# Mutating a nanobody against mouse phospholipase A2 group V

The target is mouse phospholipase A2 group V: MKGLLTLAWFLACSVPAVPGGLLELKSMIEKVTGKNAFKNYGFYGCYCGWGGRGTPKDGTDWCCQMHDRCYGQLEEKDCAIRTQSYDYRYTNGLVICEHDSFCPMRLCACDRKLVYCLRRNLWTYNPLYQYYPNFLC

The starting nanobody, numbered sequentially along its chain: EVQLVESGGGLVQAGESLRLSCAASGSISGLYITGWYRQPPGKQREGVAAISSEGKAYYAESVKGRFAISKANAKNTVYLQMNSLRPEDTAVYYCKVEDVLSAYWGQGTQVTVSS

Predicted structure:
């Protein structure tokens, strides 16, 4: 199934309202990286935002590729990745996921892996990839 | 809701120029990318050029140096200046605007380049 590559695509095609999980992801990105999430990562490279194809442009883009795969695995297990909300705390550089239920906990874990990866790659963040059109991938 | 209308297509000779316009009806605010795509006869739609809301321009290799994308924010319009046209540039040209959540396409405008 090629669902991993289409996550952001499905959000764009059908929905007027922001999904609940997207707000938590946005918040987590901003707290962990210090960067505005939509501006810096909404169109980054080949995989951040509108998931795509091709070789990731750099480490930041690779983080997003792995996140797309993580979400795809949850979608295969019938988690509502586009609408599922969760709670988390961020303290002392650590994201703490606060759920016992499978889907909210695993969705939070996917997002946690992403934001740690993005933080590790901040030093190579490339503004030339900030608004990267997918047809170049 | 945003609606896009392309204009400026037509029939021209190889080596000539055309300027395409993509006019948006409605406001596009925030972060977005506007792109030009084309569908040659019997082929799949392909990307040509894009410009971000912050003015950064990108080009497919096949058109780099010949085409220039620009925007006029006051008119909600994006332009594609196509110079040194070749028969292989013949296609229906489509405008696309996408923000983080949504994508919108225009109806297309025909460009035909004769040899």
């Amino acid at each position: 199934m090629k669902g991993l590559l289409t996550l952001a695509w499905f959000l764009a095609c059908s929905v007027p309202a922001v999904p609940g999980g997207l707000l938590e992801l946005k918040s987590m990105i901003e707290k962990v990286t210090g960067k505005n999430a939509f501006k810096n990562y909404g169109f980054y490279g080949c995989y951040c935002g509108w998931g795509g194809r091709g070789t990731p442009k750099d480490g930041t883009d690779w983080c997003c590729q792995m996140h797309d795969r993580c979400y795809g695995q949850l979608e295969e297990k019938d988690c509502a990745i586009r609408t599922q909300s969760y709670d988390y705390r961020y303290t002392n550089g650590l994201v703490i996921c606060e759920h016992d239920s499978f889907c909210p906990m695993r969705l939070c874990a996917c997002d946690r892996k992403l934001v740690y990866c993005l933080r590790r790659n901040l030093w190579t963040y490339n503004p030339l990839y900030q608004y990267y059109p997918n047809f170049l991938c | 809701e945003v609606q896009l209308v392309e204009s400026g297509g037509g029939l021209v000779q190889a080596g000539e120029s055309l300027r395409l316009s993509c006019a948006a009806s409605g406001s596009i605010s925030g972060l977005y990318i506007t792109g030009w795509y084309r569908q040659p006869p019997g082929k799949q739609r392909e990307g040509v050029a894009a410009i971000s809301s912050e003015g950064k321009a990108y080009y497919a290799e096949s058109v780099k140096g010949r085409f220039a994308i620009s925007k006029a924010n006051a008119k909600n319009t994006v332009y594609l200046q196509m110079n040194s046209l070749r028969p292989e540039d013949t296609a229906v040209y489509y405008c696309k605007v996408e923000d983080v959540l949504s994508a919108y396409w225009g109806q297309g405008t025909q460009v035909t380049v004769s040899s």

Every structure and outcome here is computed, with nothing measured in a laboratory.

## CDR3 and CDR1 around target Phe38

The binder's Leu101, in CDR3, only grazes target Leu11, Leu22 and Trp50. What happens if we mutate Leu101 to Phe?

Prediction: The complex is about as stable as before, so the starting design stays. The ring rests against target Leu22 and Phe38, and binder Lys56 gains a hydrogen bond to the backbone of target Pro127. Added contacts need not bring added stability.

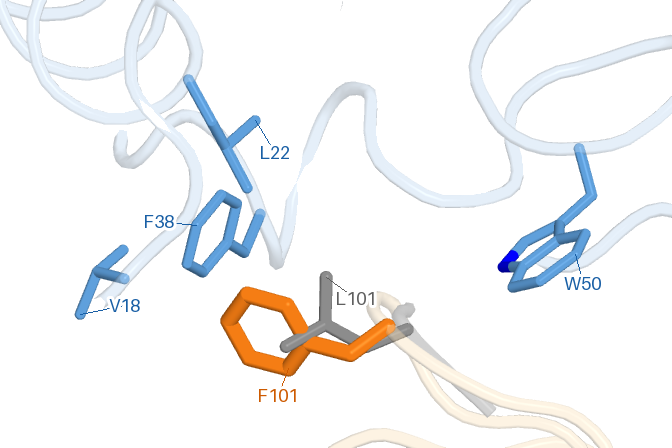
Binder Leu101 to Phe, with the old side chain gray, the new one orange, and target Val18, Leu22, Phe38 and Trp50 blue. Only one of the repeated predictions is pictured each time, with dashes for its possible hydrogen bonds; some don't hold up in repeat predictions, and the text doesn't count them.

In CDR1, Leu31 lies against target Phe38, Lys39 and Tyr131. What would you expect from Leu31 to Trp?

Prediction: Stability hardly changes, and Leu31 stays. The tryptophan finds no lasting contact, and hydrogen bonds from binder Glu54 to target Tyr131 and from binder Val100 to target Trp50 disappear. Binder Tyr32 now meets target Phe43 and Tyr131, which may compensate.

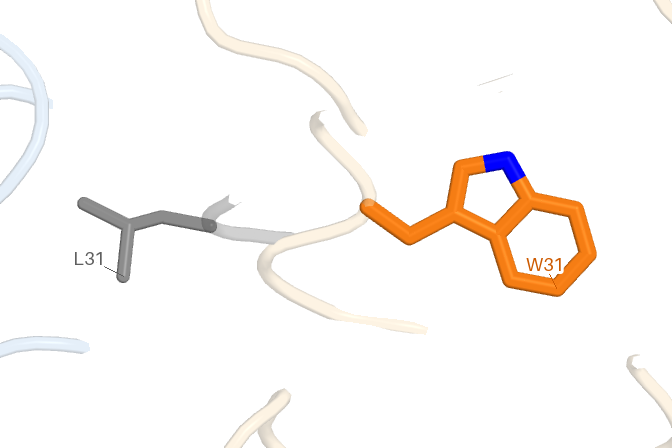
Binder Leu31 to Trp, with the old binder laid onto the new pose and no target residue near enough to draw.

## CDR2 and CDR3 on the target's aromatic residues

In CDR2, Ser52 sits against target Tyr131, while Tyr59 brushes target Phe135 and Leu136. How does a mutant with Ser52 to Arg and Tyr59 to Asn fare?

Prediction: The pair is predicted to destabilize the complex greatly and is dropped. The binder cannot be placed reliably, leaving no new contacts to read. Arginine may be too long for the space beside target Tyr131, though either mutation could be responsible.

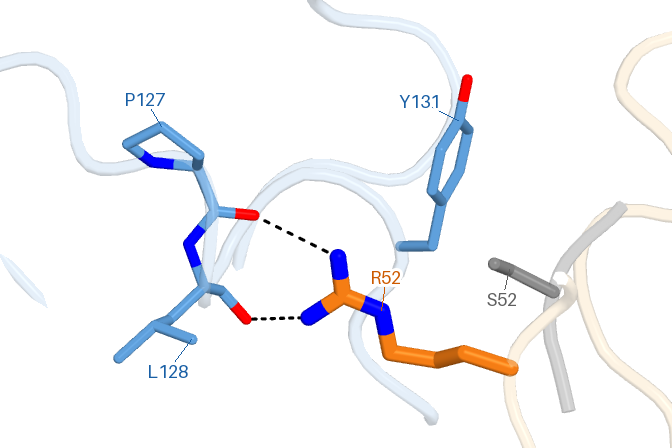
Binder Ser52 to Arg, with target Pro127, Leu128 and Tyr131.

Val100, in CDR3, contacts target Phe38 and Phe43, and its backbone hydrogen-bonds to target Trp50. What if Val100 to Lys comes with Tyr59 to Trp, at the fringe near target Phe135 and Leu136?

Prediction: Strong destabilization is expected, and neither mutation is kept. Lys100 reaches target Phe10, Phe38 and Phe43, while Trp59 skims target Leu136. Binder positions 99 and 100 both lose their backbone hydrogen bonds to target Trp50. A charge among nonpolar rings is a plausible cost, but it is not tested alone.

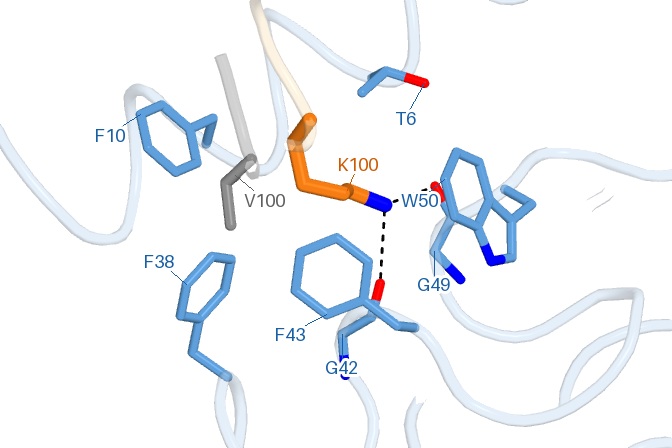
Binder Val100 to Lys near target Phe10, Phe38, Phe43 and Trp50, with the old binder laid onto the new pose.

The binder's Tyr58, in CDR2, hydrogen-bonds to the backbone of target Leu128 and leans on target Tyr131, Pro133 and Leu136. Binder Ser53 just reaches target Tyr131. What follows from Ser53 to Asp with Tyr58 to Ile?

Prediction: This mutant is predicted to destabilize the complex severely, so we keep the starting design. Ile58 retains target Pro133 and Leu136 but loses Tyr131 and the hydrogen bond, while Asp53 remains marginal. New contacts from binder Val100 to target Gly42 and from binder Leu101 to target Leu22 do not rescue it. Isoleucine's shape or aspartate's charge could be at fault.

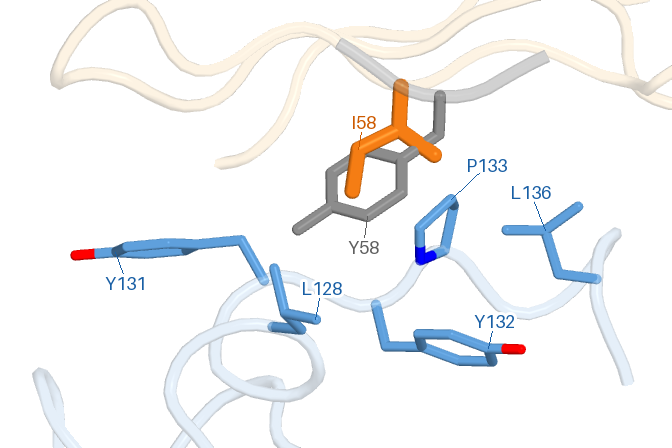
Binder Tyr58 to Ile, with target Leu128, Tyr131, Pro133 and Leu136.

Back in CDR3, Val100 sits on target Phe38 and Phe43, and Ala103 on target Trp50. Where do Val100 to Ile and Ala103 to Gln take us?

Prediction: Together they are predicted to stabilize the complex, and this mutant becomes the best design so far. Ile100 keeps both phenylalanines and the backbone hydrogen bond to target Trp50, and adds target Gly42. Gln103 still lies against Trp50, and binder Glu98 gains contact with target Phe43. Isoleucine's extra carbon may fill the nonpolar patch more fully, but the credit belongs to the pair.

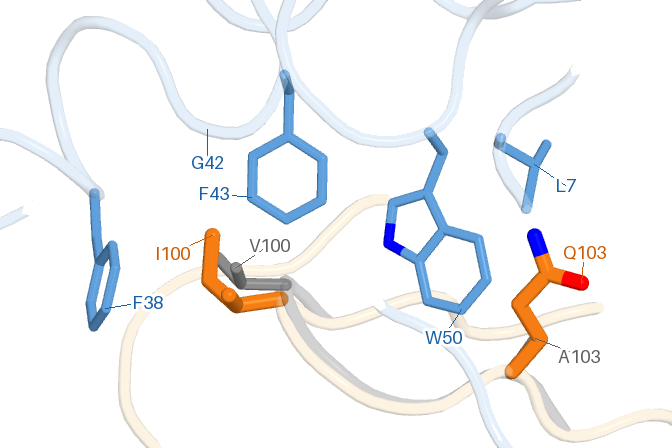
Binder Val100 to Ile and Ala103 to Gln, with target Phe38, Gly42, Phe43 and Trp50.

## The interface rim and the CDR2 face

In this new background, binder Leu101 touches target Pro19. What does Leu101 to Pro do?

Prediction: Proline is predicted to destabilize the complex, and leucine stays. Pro101 meets target Phe10, but binder Asp99 loses its backbone hydrogen bond to target Trp50. Binder Glu98 also leaves target Phe43, and binder Leu31 leaves target Tyr131. Proline restricts the backbone, so it may distort CDR3.

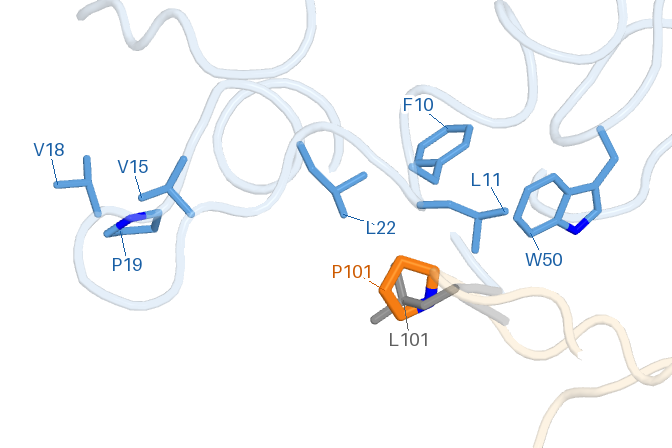
Binder Leu101 to Pro, with target Phe10, Pro19, Leu22 and Trp50.

Lys56, in CDR2, makes only glancing contact with target Leu128. How does the complex respond to Lys56 to His?

Prediction: Stability is essentially unchanged, and the mutation is not adopted. His56 brushes target Tyr131, while binder Leu31 loses contact with that ring. Position 56 probably contributes little with either side chain.

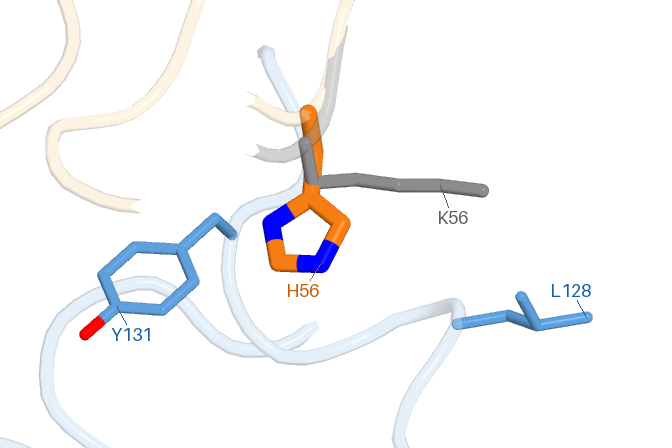
Binder Lys56 to His, with target Leu128 and Tyr131.

Ala50, in CDR2, nestles against target Pro133 and Phe135, and Glu98, in CDR3, against target Phe43 and Trp50. What about Ala50 to Arg with Glu98 to Asp?

Prediction: The complex is expected to be heavily destabilized, and both mutations are discarded. No trustworthy binding arrangement emerges. Arginine may crowd a nonpolar spot that suits a methyl group, and the shorter aspartate may fall short of the target's rings. We cannot separate the two effects.

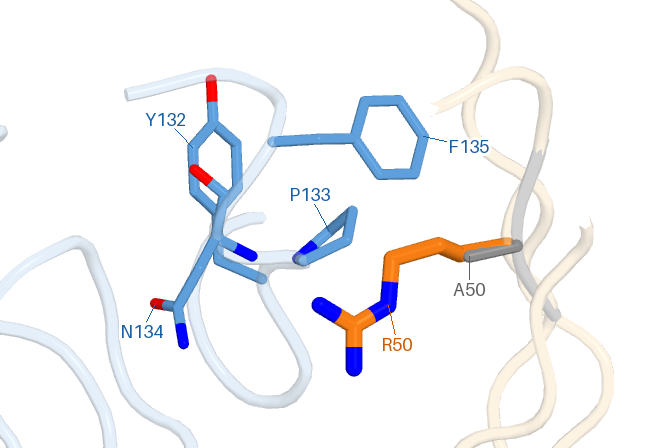
Binder Ala50 to Arg near target Tyr132, Pro133, Asn134 and Phe135, with the mutant laid onto the earlier design's pose.

Now take binder Ser52, against target Tyr131, and binder Leu101, against target Pro19. What is your guess for Ser52 to Lys with Leu101 to Gly?

Prediction: A large destabilization is predicted, so the best design so far stands. The binder's position is too uncertain to interpret. Both mutants with a long, positive residue at 52 fare badly, which suggests crowding, but here glycine may also loosen CDR3.

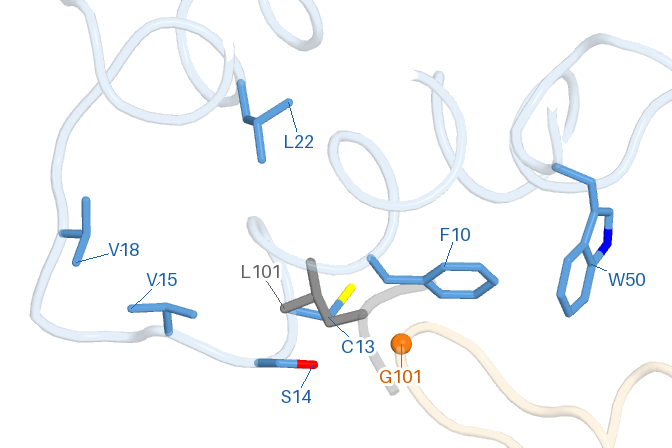
Binder Leu101 to Gly, with target Phe10, Val18, Leu22 and Trp50.

## The surface around target Pro133

Binder Tyr58 still contacts target Tyr131, Pro133 and Leu136 and hydrogen-bonds to the backbone of target Leu128. What comes of Tyr58 to Leu?

Prediction: Leucine is predicted to stabilize the complex, and it joins Ile100 and Gln103 in the best design so far. Leu58 gives up the hydrogen bond and settles against target Tyr132, Pro133 and Leu136. Binder Glu54 gains a salt bridge to target Lys39, although binder Leu31 and Glu98 lose contact with target Tyr131 and Phe43, respectively. This patch seems to prefer a wholly nonpolar side chain, perhaps because tyrosine's hydrogen bond does not repay the cost of taking its hydroxyl out of water.

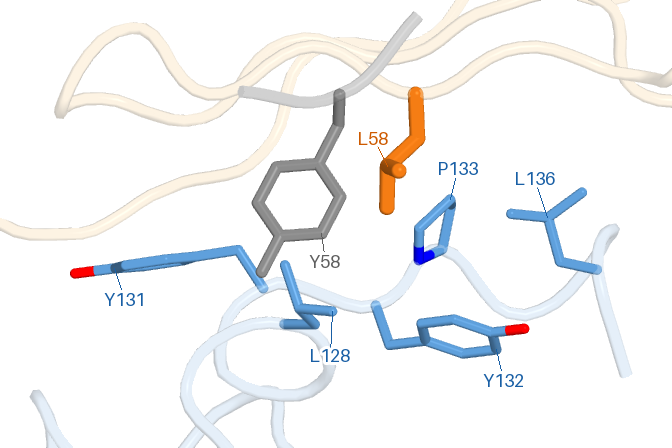
Binder Tyr58 to Leu, with target Leu128, Tyr131, Tyr132, Pro133 and Leu136.

Ile33, in CDR1, spans target Phe43 and Tyr131, while binder Tyr59 skims target Phe135 and Leu136. How do Ile33 to Thr and Tyr59 to Lys play out?

Prediction: They are expected to destabilize the complex and are left behind. Thr33 keeps target Phe43 but loses Tyr131, and Lys59 stays peripheral. Binder Glu98 gains a hydrogen bond to target Trp50. The smaller, more polar threonine is a reasonable suspect, though lysine may contribute.

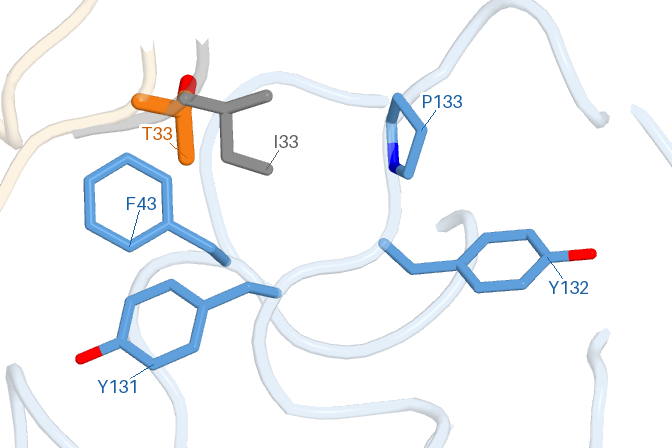
Binder Ile33 to Thr, with target Phe43, Tyr131, Tyr132 and Pro133.

## Binder position 58 and the far end of CDR3

Binder Leu58 covers target Tyr132, Pro133 and Leu136, and binder Gln103 lies on target Trp50. What happens with Leu58 to Ile and Gln103 to Ser?

Prediction: The mutant is predicted to destabilize the complex and is set aside. Ile58 holds only target Pro133, and Ser103 scarcely reaches target Trp50. Both sites lose contact, so either could account for the decline.

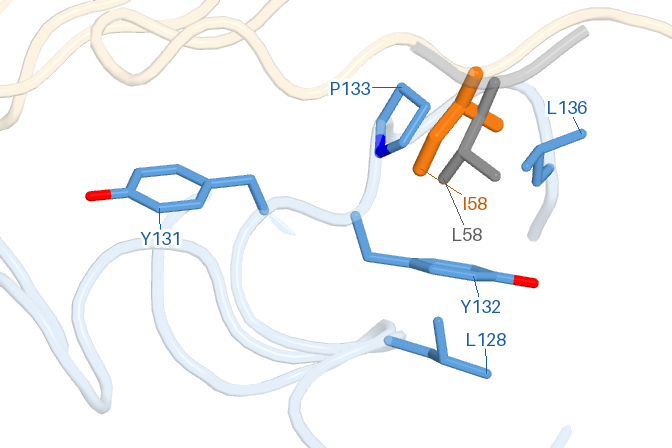
Binder Leu58 to Ile, with target Leu128, Tyr131, Tyr132, Pro133 and Leu136.

Binder Leu101 now grazes target Leu22 and Trp50, and its neighbor Ser102 grazes the same tryptophan. What do Leu101 to Phe and Ser102 to Ala bring?

Prediction: The complex is neither stabilized nor destabilized appreciably, and neither mutation is kept. Phe101 rests on target Leu22, while Ala102 remains at the edge of target Trp50. These side chains probably bear little of the load.

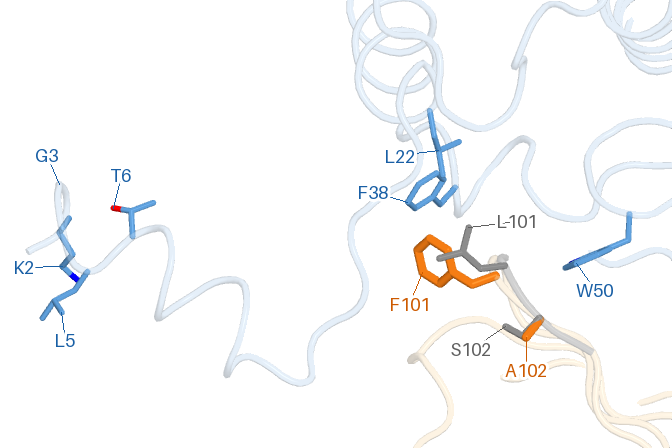
Binder Leu101 to Phe and Ser102 to Ala, with target Leu22, Phe38 and Trp50.

In CDR2, Ser53 lightly touches target Tyr131, and Leu58 sits on target Tyr132, Pro133 and Leu136. What if Ser53 to Gly accompanies Leu58 to Ile?

Prediction: Destabilization is predicted, and both existing residues stay. Gly53 has no persistent contact, and Ile58 keeps target Pro133 and Leu136 without Tyr132. Every mutant carrying Ile58 loses ground, hinting that branching next to the backbone fits poorly here, although another mutation is always present.

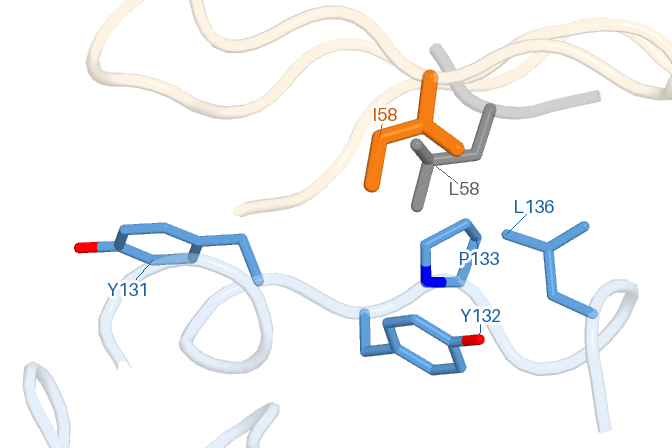
Binder Leu58 to Ile, with target Tyr131, Tyr132, Pro133 and Leu136.

Against that same patch of target Tyr132, Pro133 and Leu136, how does binder Leu58 to Phe compare?

Prediction: The two come out about level, and leucine stays. Phe58 contacts target Tyr131, Pro133 and Leu136, and the salt bridge from binder Glu54 to target Lys39 disappears. Neither that bridge nor the Tyr132 contact therefore seems essential. What leucine and phenylalanine share may matter more: both are nonpolar and unbranched at the first side-chain carbon.

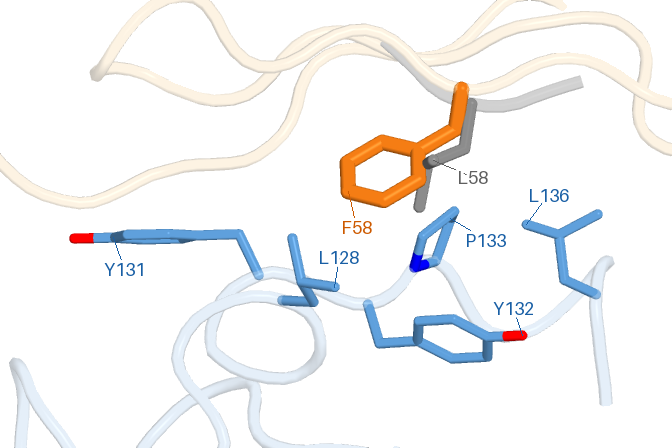
Binder Leu58 to Phe, with target Tyr131, Tyr132, Pro133 and Leu136.

Binder Ser102 has only a faint contact with target Trp50. What does Ser102 to Ala do on its own?

Prediction: It leaves stability much as it is and is not carried forward. Alanine's contact with the tryptophan is just as faint, suggesting that the serine hydroxyl does little for the interface.

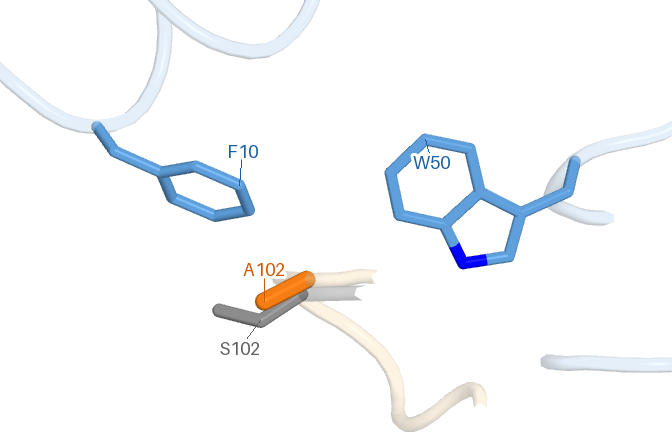
Binder Ser102 to Ala near target Phe10 and Trp50, with the old binder laid onto the new pose.

Binder Leu101 still only brushes target Leu22 and Trp50. What does Leu101 to Phe do alone, with Leu58, Ile100 and Gln103 in place?

Prediction: No real change in stability is expected, and leucine remains. The ring meets target Leu22 and Phe38, and binder Glu98 regains target Phe43. The contacts do not explain why this brings no benefit.

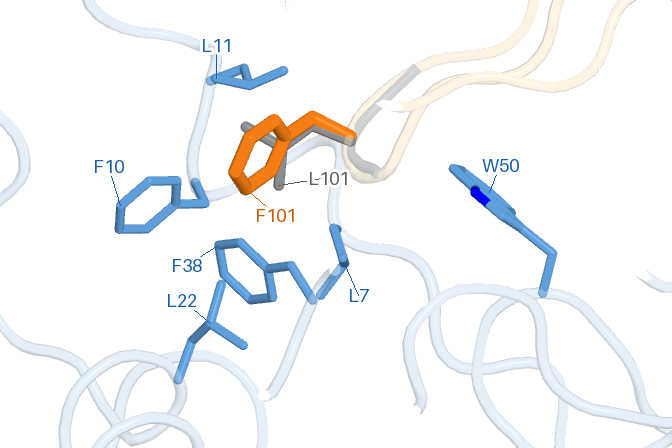
Binder Leu101 to Phe near target Leu22, Phe38 and Trp50, with the old binder laid onto the new pose.

## The whole interface

The best design overall carries Tyr58 to Leu, Val100 to Ile and Ala103 to Gln. It is predicted to form a more stable complex than the starting design, and its interface is modelled with confidence.

Its sequence is: EVQLVESGGGLVQAGESLRLSCAASGSISGLYITGWYRQPPGKQREGVAAISSEGKALYAESVKGRFAISKANAKNTVYLQMNSLRPEDTAVYYCKVEDILSQYWGQGTQVTVSS

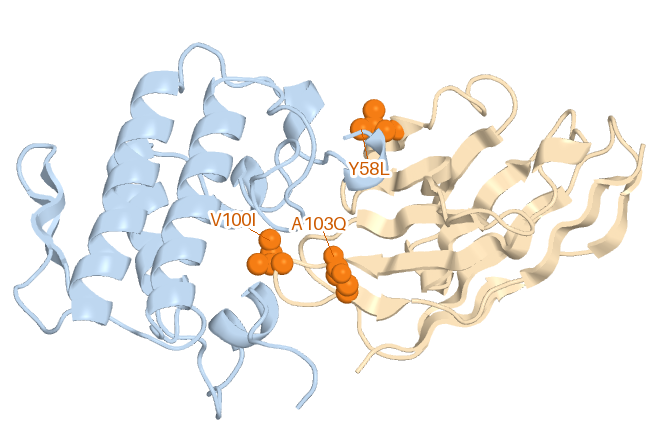
The final complex, with the target pale blue, the binder pale orange, and the side chains that differ from the start as orange spheres.

So what does this target want from a binder? In CDR3, the predictions favor a nonpolar side chain at 100 against target Phe38, Gly42 and Phe43, with backbone hydrogen bonds from binder positions 99 and 100 to target Trp50. Binder Glu98 and Gln103 also lie against that tryptophan, and Ile100 and Gln103 are supported as a pair.

In CDR2, they favor leucine or phenylalanine at 58, against target Pro133 and Leu136. They are also consistent with keeping small residues at binder positions 50 and 52, and nonpolar binder Ile33 across target Phe43 and Tyr131. Framework Tyr37 on target Phe135 and binder Glu54 on target Lys39 and Tyr131 belong to the interface too, though neither is mutated.

The predictions give no reward for larger rings at binder positions 31 or 101, or for the swaps tried at 56 and 102. They argue against proline at 101. Less directly, since the evidence comes from paired mutations, they also favor avoiding long, positive side chains at 50, 52 and 100, threonine at 33 and isoleucine at 58.